User: The target is a flavin reductase from Gemella: MFGENKVEINTTKLYYGFPVILVGYKDDKFKYNATTTSSSYTLGNTITICLRSDSCSAKYIKKYREFSVNLPCDNLMTEIEICGFFSNHNKLQQADLPYTIGKYTDTPLIDECFLSLECVVNKIVEDSGYTHIIGEIKRRLVDNKLLSEDGTLLGDKVRTVHFVGDSDKRVYRFLKEETASLGDFVEDGTSSCS
The starting binder is a nanobody: DVQLVESGGGLVQPGGSLRLSCAASGFTFSYVIMGWFRQAPGKEREFIGAIGPSGGRAYYADSEQGRFTISRDNSKNTLYLQMNSLRPEDTAVYYCAKARLEDFRIDEPKDYDYWGQGTLVTVSS

The predicted pose of the binder on its target:
Amino acid sequence: MFGENKVEINTTKLYYGFPVILVGYKDDKFKYNATTTSSSYTLGNTITICLRSDSCSAKYIKKYREFSVNLPCDNLMTEIEICGFFSNHNKLQQADLPYTIGKYTDTPLIDECFLSLECVVNKIVEDSGYTHIIGEIKRRLVDNKLLSEDGTLLGDKVRTVHFVGDSDKRVYRFLKEETASLGDFVEDGTSSCS
Amino acid sequence: DVQLVESGGGLVQPGGSLRLSCAASGFTFSYVIMGWFRQAPGKEREFIGAIGPSGGRAYYADSEQGRFTISRDNSKNTLYLQMNSLRPEDTAVYYCAKARLEDFRIDEPKDYDYWGQGTLVTVSS
């Protein structure tokens, strides 16, 4: 049971469970490329991603002001690592990842990812060697197996890969099959666990 | 303190083989990605490859053509580089390095925060 014996830790990096994404971008040398990251979130019609400022992906996204966000399942673990480990490579080719060019952006949408977003840069914040990119989401594509007949995203079927750990020990975590509905855990004072 | 000590370098004839070792201390070796680099005279440090914490998979620079094999023995806190079919252009100081893991990237010197002092490999007839 957690929460009883906390101790202080000192780490330069703490990933407490961020989804792994593949960021697609236009690259002057290879035309289109991709990079793996895990620091991202969505709010409303925006997404924020974070990249090392010295990366080719940050450079080209700042130049072209467009990017795609592509969510892989655990069947793409090799491709996740290829797109993450190597610099100055054509990683879409190296990982053998087929892609389609976006409708609203000149960016690669990775065909084998279950969800793709086309994004245009709205704001960029540079801080401490990291480039934070706030994008407007122009288009959302999802595998039709993840939609109900009325077009509702089936959150219980979404299985993202998560990056967890600190500077030294990093692991991937995978979502359980088991889900619960929103509101299942709040009692209104009229019922008990009897 | 983190320490990395390479050994096994020396003079070898073209076509020969050599196995380098890197003894690690001061950190939990089995947690981290380890890499091998080399530096020829007057050149920048060049990525050779890296190996994951479990030792199950190694990743190599595109320029490596199956002549080099990276392995690790976590019970001995030791990283290895097996070099076969050596050529004069393989003459360099060889370095082992401990990855920073700032992000996913592992193939540039700046992705590594601790380095050994290096071991010289000379390939000549």
């Amino acid at each position: 049971m957690f929460g009883e014996n906390k101790v202080e830790i000192n780490t330069t990096k703490l990933y407490y469970g961020f989804p792994v994404i593949l960021v697609g971008y236009k690259d002057d040398k290879f035309k289109y490329n991709a990079t793996t990251t895990s620091s991202s979130y969505t709010l409303g019609n925006t997404i924020t991603i974070c990249l090392r400022s010295d990366s080719c992906s940050a450079k080209y996204i700042k130049k072209y002001r467009e990017f795609s966000v592509n969510l892989p399942c655990d069947n793409l673990m090799t491709e996740i690592e290829i797109c993450g480990f190597f610099s100055n490579h054509n990683k879409l080719q190296q990982a053998d990842l087929p892609y389609t060019i976006g409708k609203y952006t000149d960016t690669p949408l990775i065909d084998e990812c279950f969800l793709s977003l086309e994004c245009v840069v709205n704001k960029i914040v540079e801080d401490s060697g990291y480039t934070h990119i706030i994008g407007e989401i122009k288009r959302r594509l999802v595998d039709n197996k993840l939609l109900s007949e009325d077009g509702t995203l089936l959150g219980d079927k979404v299985r993202t890969v998560h990056f967890v750990g600190d500077s030294d020990k990093r692991v991937y975590r995978f979502l359980k099959e088991e889900t619960a509905s929103l509101g299942d855990f709040v009692e209104d004072g009229t019922s008990s666990c009897s | 303190d983190v320490q990395l000590v390479e050994s096994g370098g020396g003079l070898v004839q073209p076509g020969g083989s050599l196995r380098l070792s890197c003894a690690a201390s001061g950190f939990t070796f089995s947690y981290v990605i380890m890499g091998w680099f080399r530096q020829a005279p007057g050149k920048e440090r060049e990525f050779i490859g890296a190996i994951g914490p479990s030792g199950g998979r190694a990743y190599y620079a595109d320029s490596e053509q199956g002549r080099f094999t990276i392995s690790r023995d976590n019970s001995k806190n030791t990283l290895y580089l097996q070099m076969n079919s050596l050529r004069p252009e393989d003459t360099a100081v060889y370095y082992c390095a401990k990855a920073r893991l700032e992000d996913f990237r592992i193939d540039e010197p700046k992705d590594y925060d601790y380095w050994g002092q290096g071991t010289l490999v000379t390939v000549s007839s």
Where do they meet?

Expert: All structures and binding effects here are computed predictions, with no experimental measurements behind them. Numbering runs sequentially along each chain, not by an antibody scheme.

The binder's CDR3 dominates the interface. Its F104 sits among target T36, T37, G84, F163 and Y172, while its residues 105 to 108 follow the target from G84 to S87. Charged CDR3 side chains meet target K13, R52 and D54. At the flanks, CDR1 rests against target D168 and K169, and CDR2 against target E81, F85 and F86.

User: True or false: D107L in CDR3 strengthens binding.

Expert: False; predicted binding gets far weaker. Binder D107 lies against target F86 and S87, hydrogen bonding to the serine's side chain and backbone. Leucine cannot make those bonds, which may explain the loss, but the mutant cannot be placed reliably on the target. The starting design remains the running best.

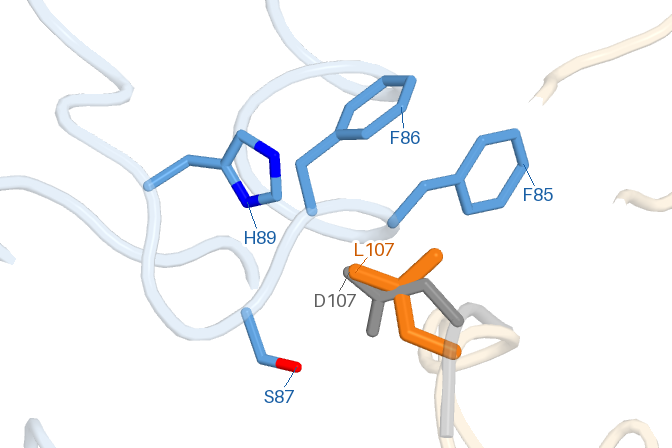
D107L beside target F85, F86, S87 and H89, with the old side chain gray, the new one orange and target residues blue. Dashes in these pictures mark polar contacts in a single prediction; the text follows the consensus of the predictions, so the two can differ.

User: Classify the effect of R100S+F104W on affinity: enhancing, neutral or detrimental?

Expert: Enhancing, by prediction, so this becomes the running best. The larger W104 keeps the phenylalanine's contacts, reaches target V20, S38 and F85, and hydrogen bonds to target Y172. Binder position 100 only grazes target S167 with either residue. A fuller pocket is a plausible cause, but this step does not separate the mutations.

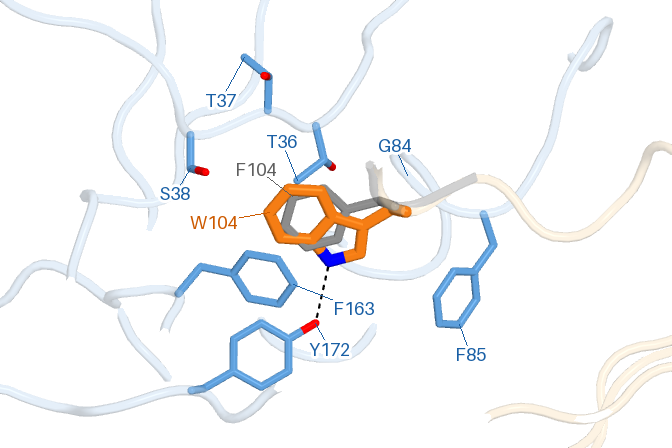
F104W among target T36, T37, S38, G84, F85, F163 and Y172.

User: How does Y31E+I106M affect recognition of the target?

Expert: Predicted recognition suffers, and the pair is dropped. In CDR1, E31 keeps the tyrosine's contact with target K169 and adds a salt bridge. M106, like isoleucine, touches target F85 and bonds to its backbone. However, binder V32 loses contact with target D168, which may offset the new charge pair.

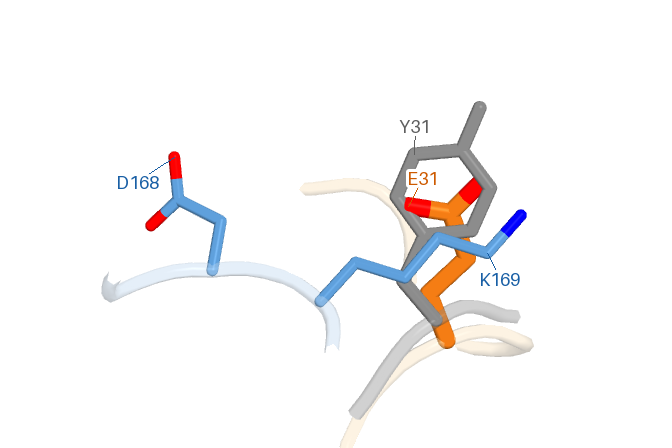
Y31E beside target D168 and K169.

User: True or false: Y31P alone strengthens binding.

Expert: False; modelled binding gets weaker, so Y31 stays. Proline still touches target K169, and binder R105 gains contact with target R52, so the contacts do not explain the decline.

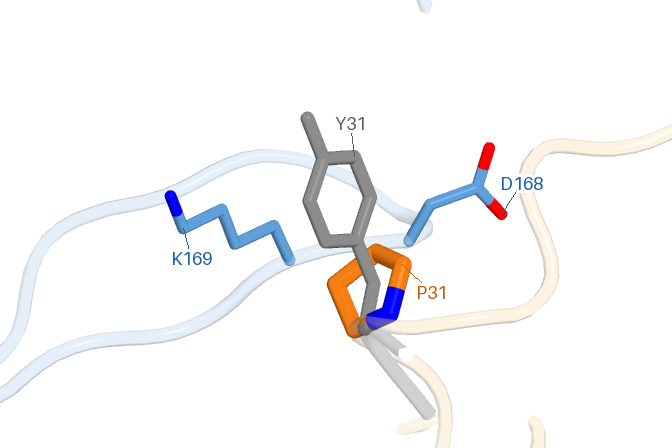
Y31P beside target D168 and K169.

User: Is Y59F+E102I enhancing, neutral or detrimental?

Expert: Neutral in the prediction, and neither is kept. In CDR2, F59 still lies against target F85 and F86 but lacks the hydroxyl that bonds to target E81. I102 keeps its backbone bond to target Y15 while giving up the salt bridge to target K13 and the hydrogen bond to target Y130. These polar links appear dispensable, at least in this combination.

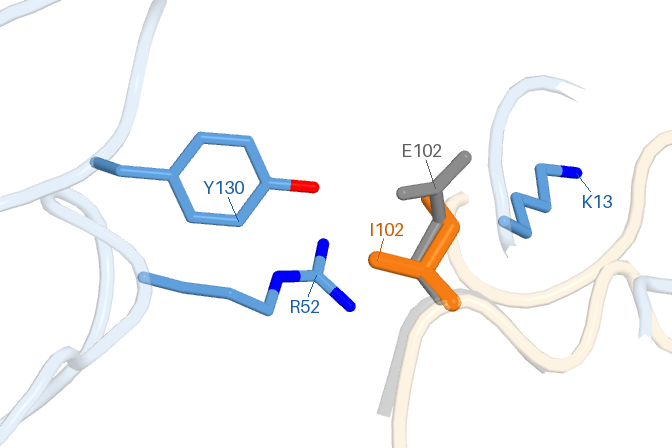
E102I near target K13, R52 and Y130.

User: Help me understand what E102D+W104F does to recognition.

Expert: Predicted recognition looks essentially the same, so the running best stands. The shorter D102 switches its salt bridge from target K13 to target R52. F104 stays in the pocket but loses contact with target S38 and F85, and the hydrogen bond to target Y172. The effects could both be small, or could cancel.

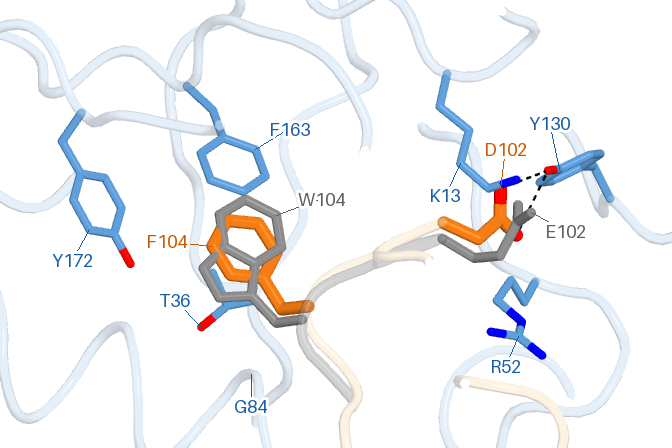
E102D+W104F with target K13, T36, R52, G84, Y130, F163 and Y172.

User: True or false: E102Y+I106N strengthens binding.

Expert: False; computed binding gets much weaker, and the pair is discarded. The mutations remove the acid that pairs with target K13 and the hydrophobic side chain against target F85. No trustworthy binding arrangement emerges, so the new contacts are unknown and neither mutation can be singled out.

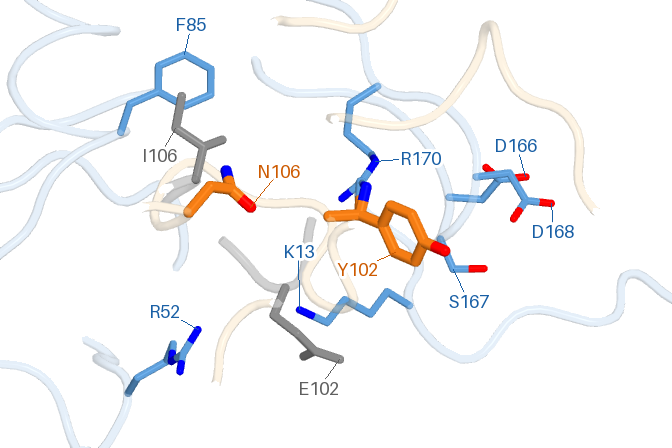
E102Y+I106N with target K13, R52, F85, D168 and R170.

User: How would you classify E108Q in CDR3?

Expert: Neutral for predicted affinity, and E108 stays. Glutamine rests against target S87 as glutamate does, and binder R105 gains contact with target R52. The charge at 108 seems to matter little.

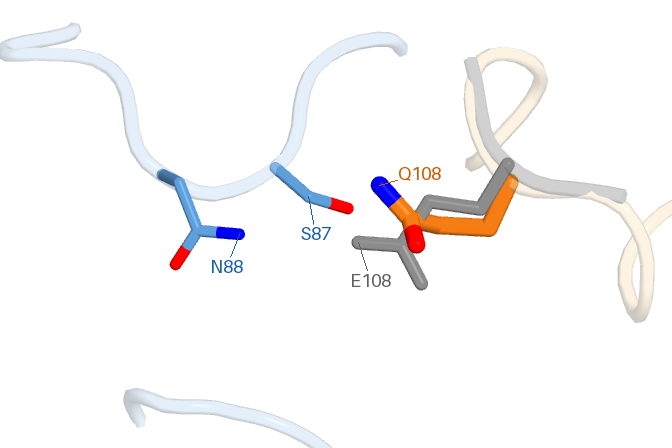
E108Q beside target S87 and N88.

User: What happens to recognition with Y31V+Y59R?

Expert: It is predicted to suffer, so both tyrosines stay. V31 touches target D168 as well as K169. R59 turns the hydrogen bond with target E81 into a salt bridge but loses contact with target F86. An aromatic ring may suit that hydrophobic patch better, though the mutation at 31 could also be responsible.

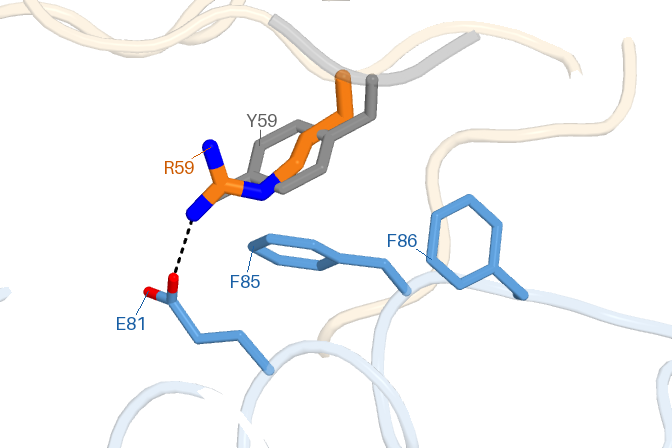
Y59R beside target E81, F85 and F86.

User: True or false: W104Y+R105D strengthens binding.

Expert: False; expected binding is far weaker, and neither carries forward. Y104 loses the tryptophan's contacts with target V20, T37, S38 and Y172. D105 keeps the backbone bond to target G84 and bonds to target S87, but forfeits the salt bridge with target D54. Binder V32 and K98 also let go of target D168, suggesting that the disturbance spreads.

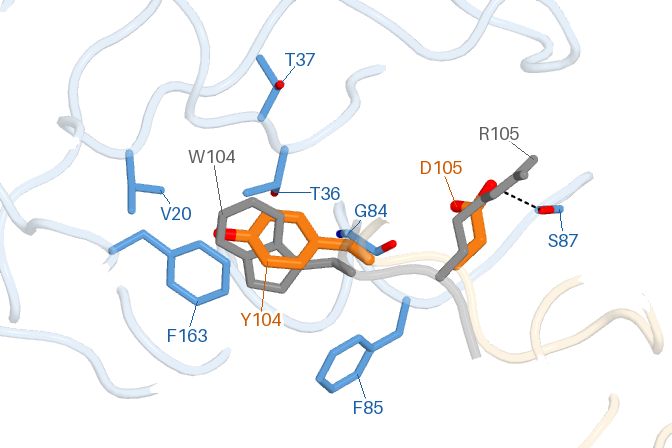
W104Y+R105D among target V20, T36, T37, G84, F85, S87 and F163.

User: Classify Y59E+R105H: enhancing, neutral or detrimental?

Expert: Detrimental, as modelled, so the running best is unchanged. E59 touches target F86 but loses target F85 and E81, whose negative charge may repel it. H105 hydrogen bonds to target R52 but lacks arginine's salt bridge to target D54. Binder E102 also loses its backbone bond to target Y15. Either mutation could account for the decline.

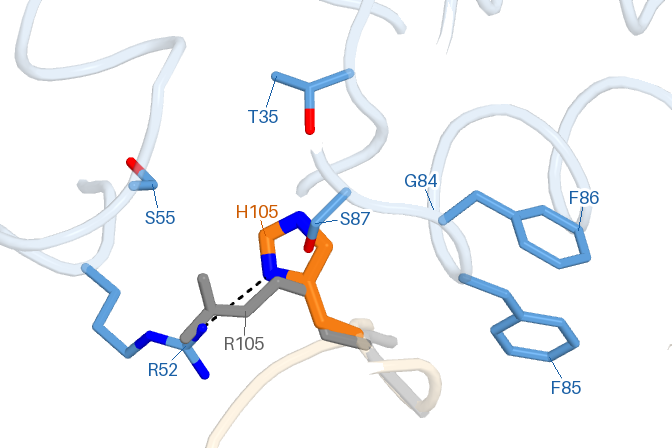
R105H near target R52, S55, G84, F85 and S87.

User: I wonder how L101P in CDR3 affects recognition.

Expert: Predicted recognition improves, and L101P joins R100S+F104W in the running best. Proline keeps leucine's contact and backbone hydrogen bond with target R170. Nearby, binder S100 gains a hydrogen bond to target K13, binder D103 a backbone bond to target R170, and binder R105 contact with target R52, although binder E108 sits less snugly against target S87. Proline restricts the backbone and may favor a loop shape that fits the site.

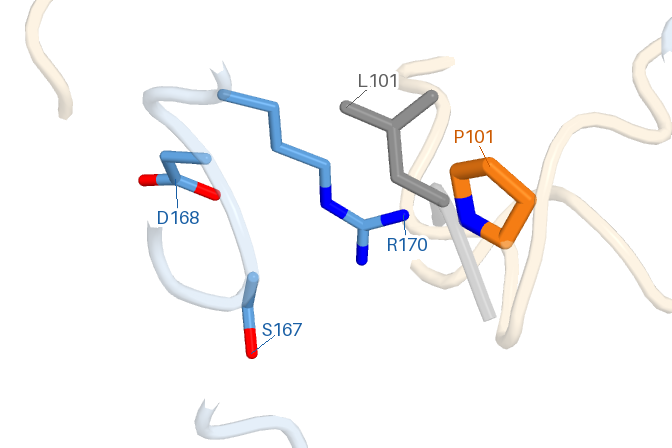
L101P beside target S167, D168 and R170.

User: True or false: W104I+R105D strengthens binding.

Expert: False; predicted binding falls sharply, and the pair is dropped. I104 only skims target R52, G84 and F85, giving up the tryptophan's pocket contacts. D105 touches target S87 but loses both the salt bridge to target D54 and the backbone bond to target G84. The loop probably loses neighboring anchors together.

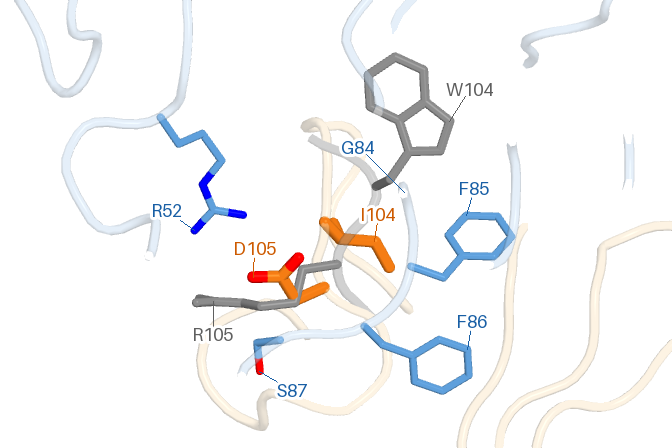
W104I+R105D near target R52, G84, F85 and S87, with the old binder laid onto the new pose.

User: Is D103R enhancing, neutral or detrimental?

Expert: Strongly detrimental by prediction, so it is not kept. R103 reaches target D54 for a salt bridge, but presses against the positive target R52 and lacks the aspartate's backbone bond to target R170. Binder S100 and E102 also lose hydrogen bonds to target K13 and Y15, respectively. Repulsion and added bulk plausibly displace the loop.

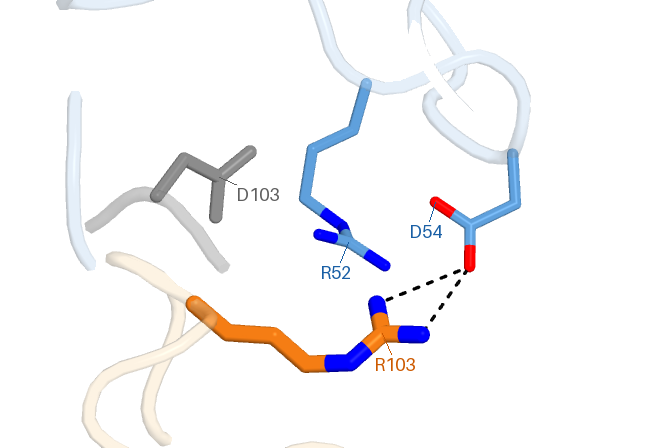
D103R near target R52 and D54, with the old binder superimposed on the new pose.

User: How well does the binder recognize the target with Y31L+K110S?

Expert: Less well in the prediction, and both are set aside. In the running best, Y31 touches target D168 and K169, whereas leucine keeps only K169. In CDR3, the short, neutral S110 cannot replace lysine's salt bridge with target D54. Both losses may contribute.

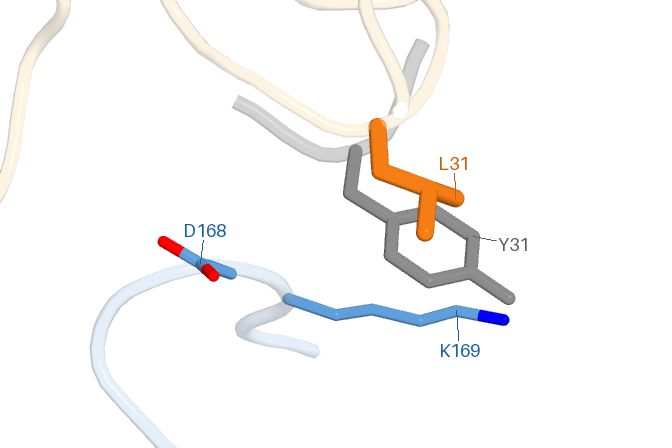
Y31L beside target D168 and K169.

User: True or false: V32N in CDR1 strengthens binding.

Expert: False; computed binding gets weaker, so V32 stays. Valine sits against target D168, while the polar asparagine only brushes it. Binder K98 loses its salt bridge to that aspartate, and binder S100 its bonds to target K13. Despite some new CDR3 contacts, this suggests that valine helps position the neighboring loop.

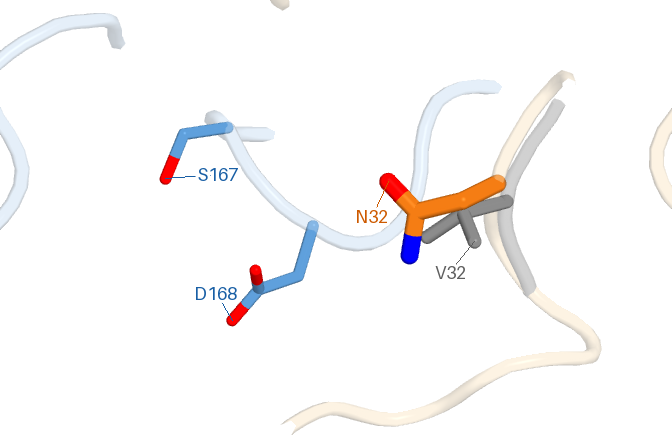
V32N beside target S167 and D168.

User: Classify the effect of W104Y+E108T on affinity.

Expert: Neutral, as computed, and the running best stands. Y104 retains much of the pocket contact and hydrogen bonds to target S38 instead of target Y172. T108 loses glutamate's hydrogen bond to target S87. Tyrosine's acceptability here points to R105D as the likelier problem in W104Y+R105D, although the backgrounds differ.

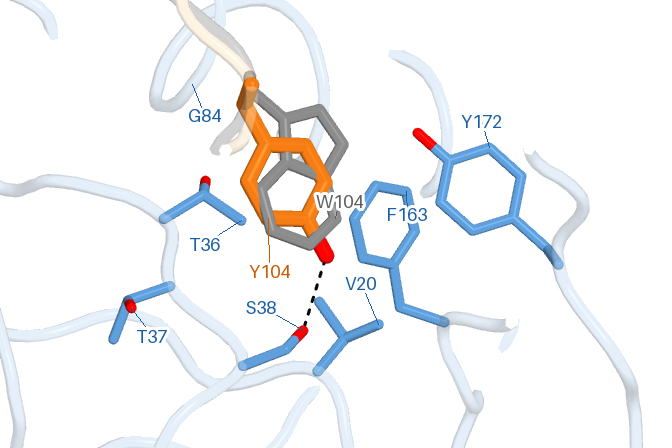
W104Y among target V20, T36, T37, S38, G84, F163 and Y172.

User: What does E102D+D103E do to recognition?

Expert: Predicted recognition improves, making this the running best. D102 gives up contact with target K13 and forms a salt bridge with target R52, while keeping its bonds to target Y15 and Y130. The longer E103 retains the backbone bond to target R170 and adds hydrogen bonds to target T37, S38 and S39. Net charge is unchanged, so better placement of the acids is the likely benefit, though neither mutation is tested alone.

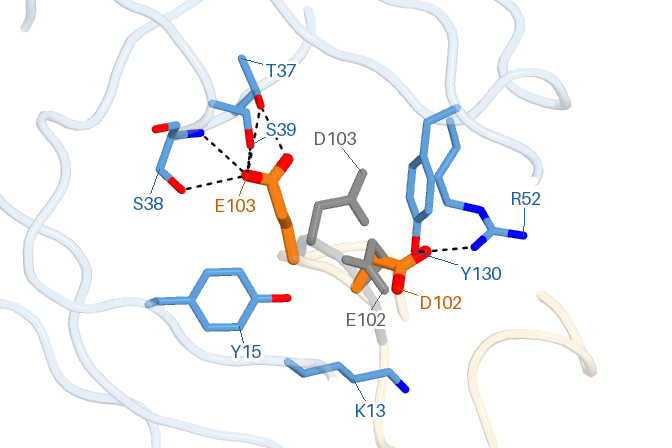
E102D+D103E with target K13, Y15, T37, S38, S39, R52 and Y130.

User: Which design is best overall?

Expert: The one carrying R100S+L101P+E102D+D103E+F104W. It is predicted to bind far better than the start, with a confidently modelled interface.
Its sequence is: DVQLVESGGGLVQPGGSLRLSCAASGFTFSYVIMGWFRQAPGKEREFIGAIGPSGGRAYYADSEQGRFTISRDNSKNTLYLQMNSLRPEDTAVYYCAKASPDEWRIDEPKDYDYWGQGTLVTVSS

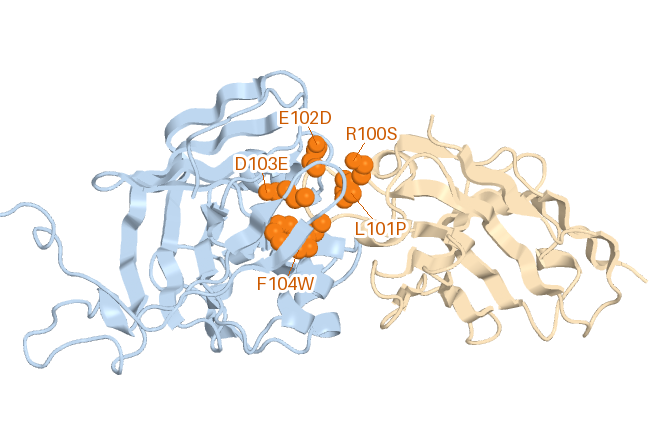
The final complex, with the target pale blue, the binder pale orange and side chains that differ from the start as orange spheres.

User: What does this target want from a binder?

Expert: The predictions favor an aromatic residue at binder 104, in the pocket lined by target T36, F163 and Y172. Tryptophan makes the broadest contact, though phenylalanine and tyrosine hold up in some pairings. They also favor proline at 101 and the combination of D102 and E103, facing target R52 and the hydroxyl-rich target stretch from T37 to S39. Binder S100 bonds to target K13, but its own contribution is not isolated.

Other binder residues worth preserving are V32 against target D168, D107 at target S87, and probably R105 and K110 opposite target D54. So is Y31, since every design replacing it fares worse. Evidence for an aromatic at 59 and isoleucine at 106, both against target F85, comes only from paired mutations, while 108 appears tolerant.

The predictions argue against arginine at 103, leucine at 107, asparagine at 32 and, most likely, an acid at 105. They also caution against chasing a new salt bridge at the expense of surrounding contacts: designs that gain one at 31, 59 or 103 are all expected to bind more weakly.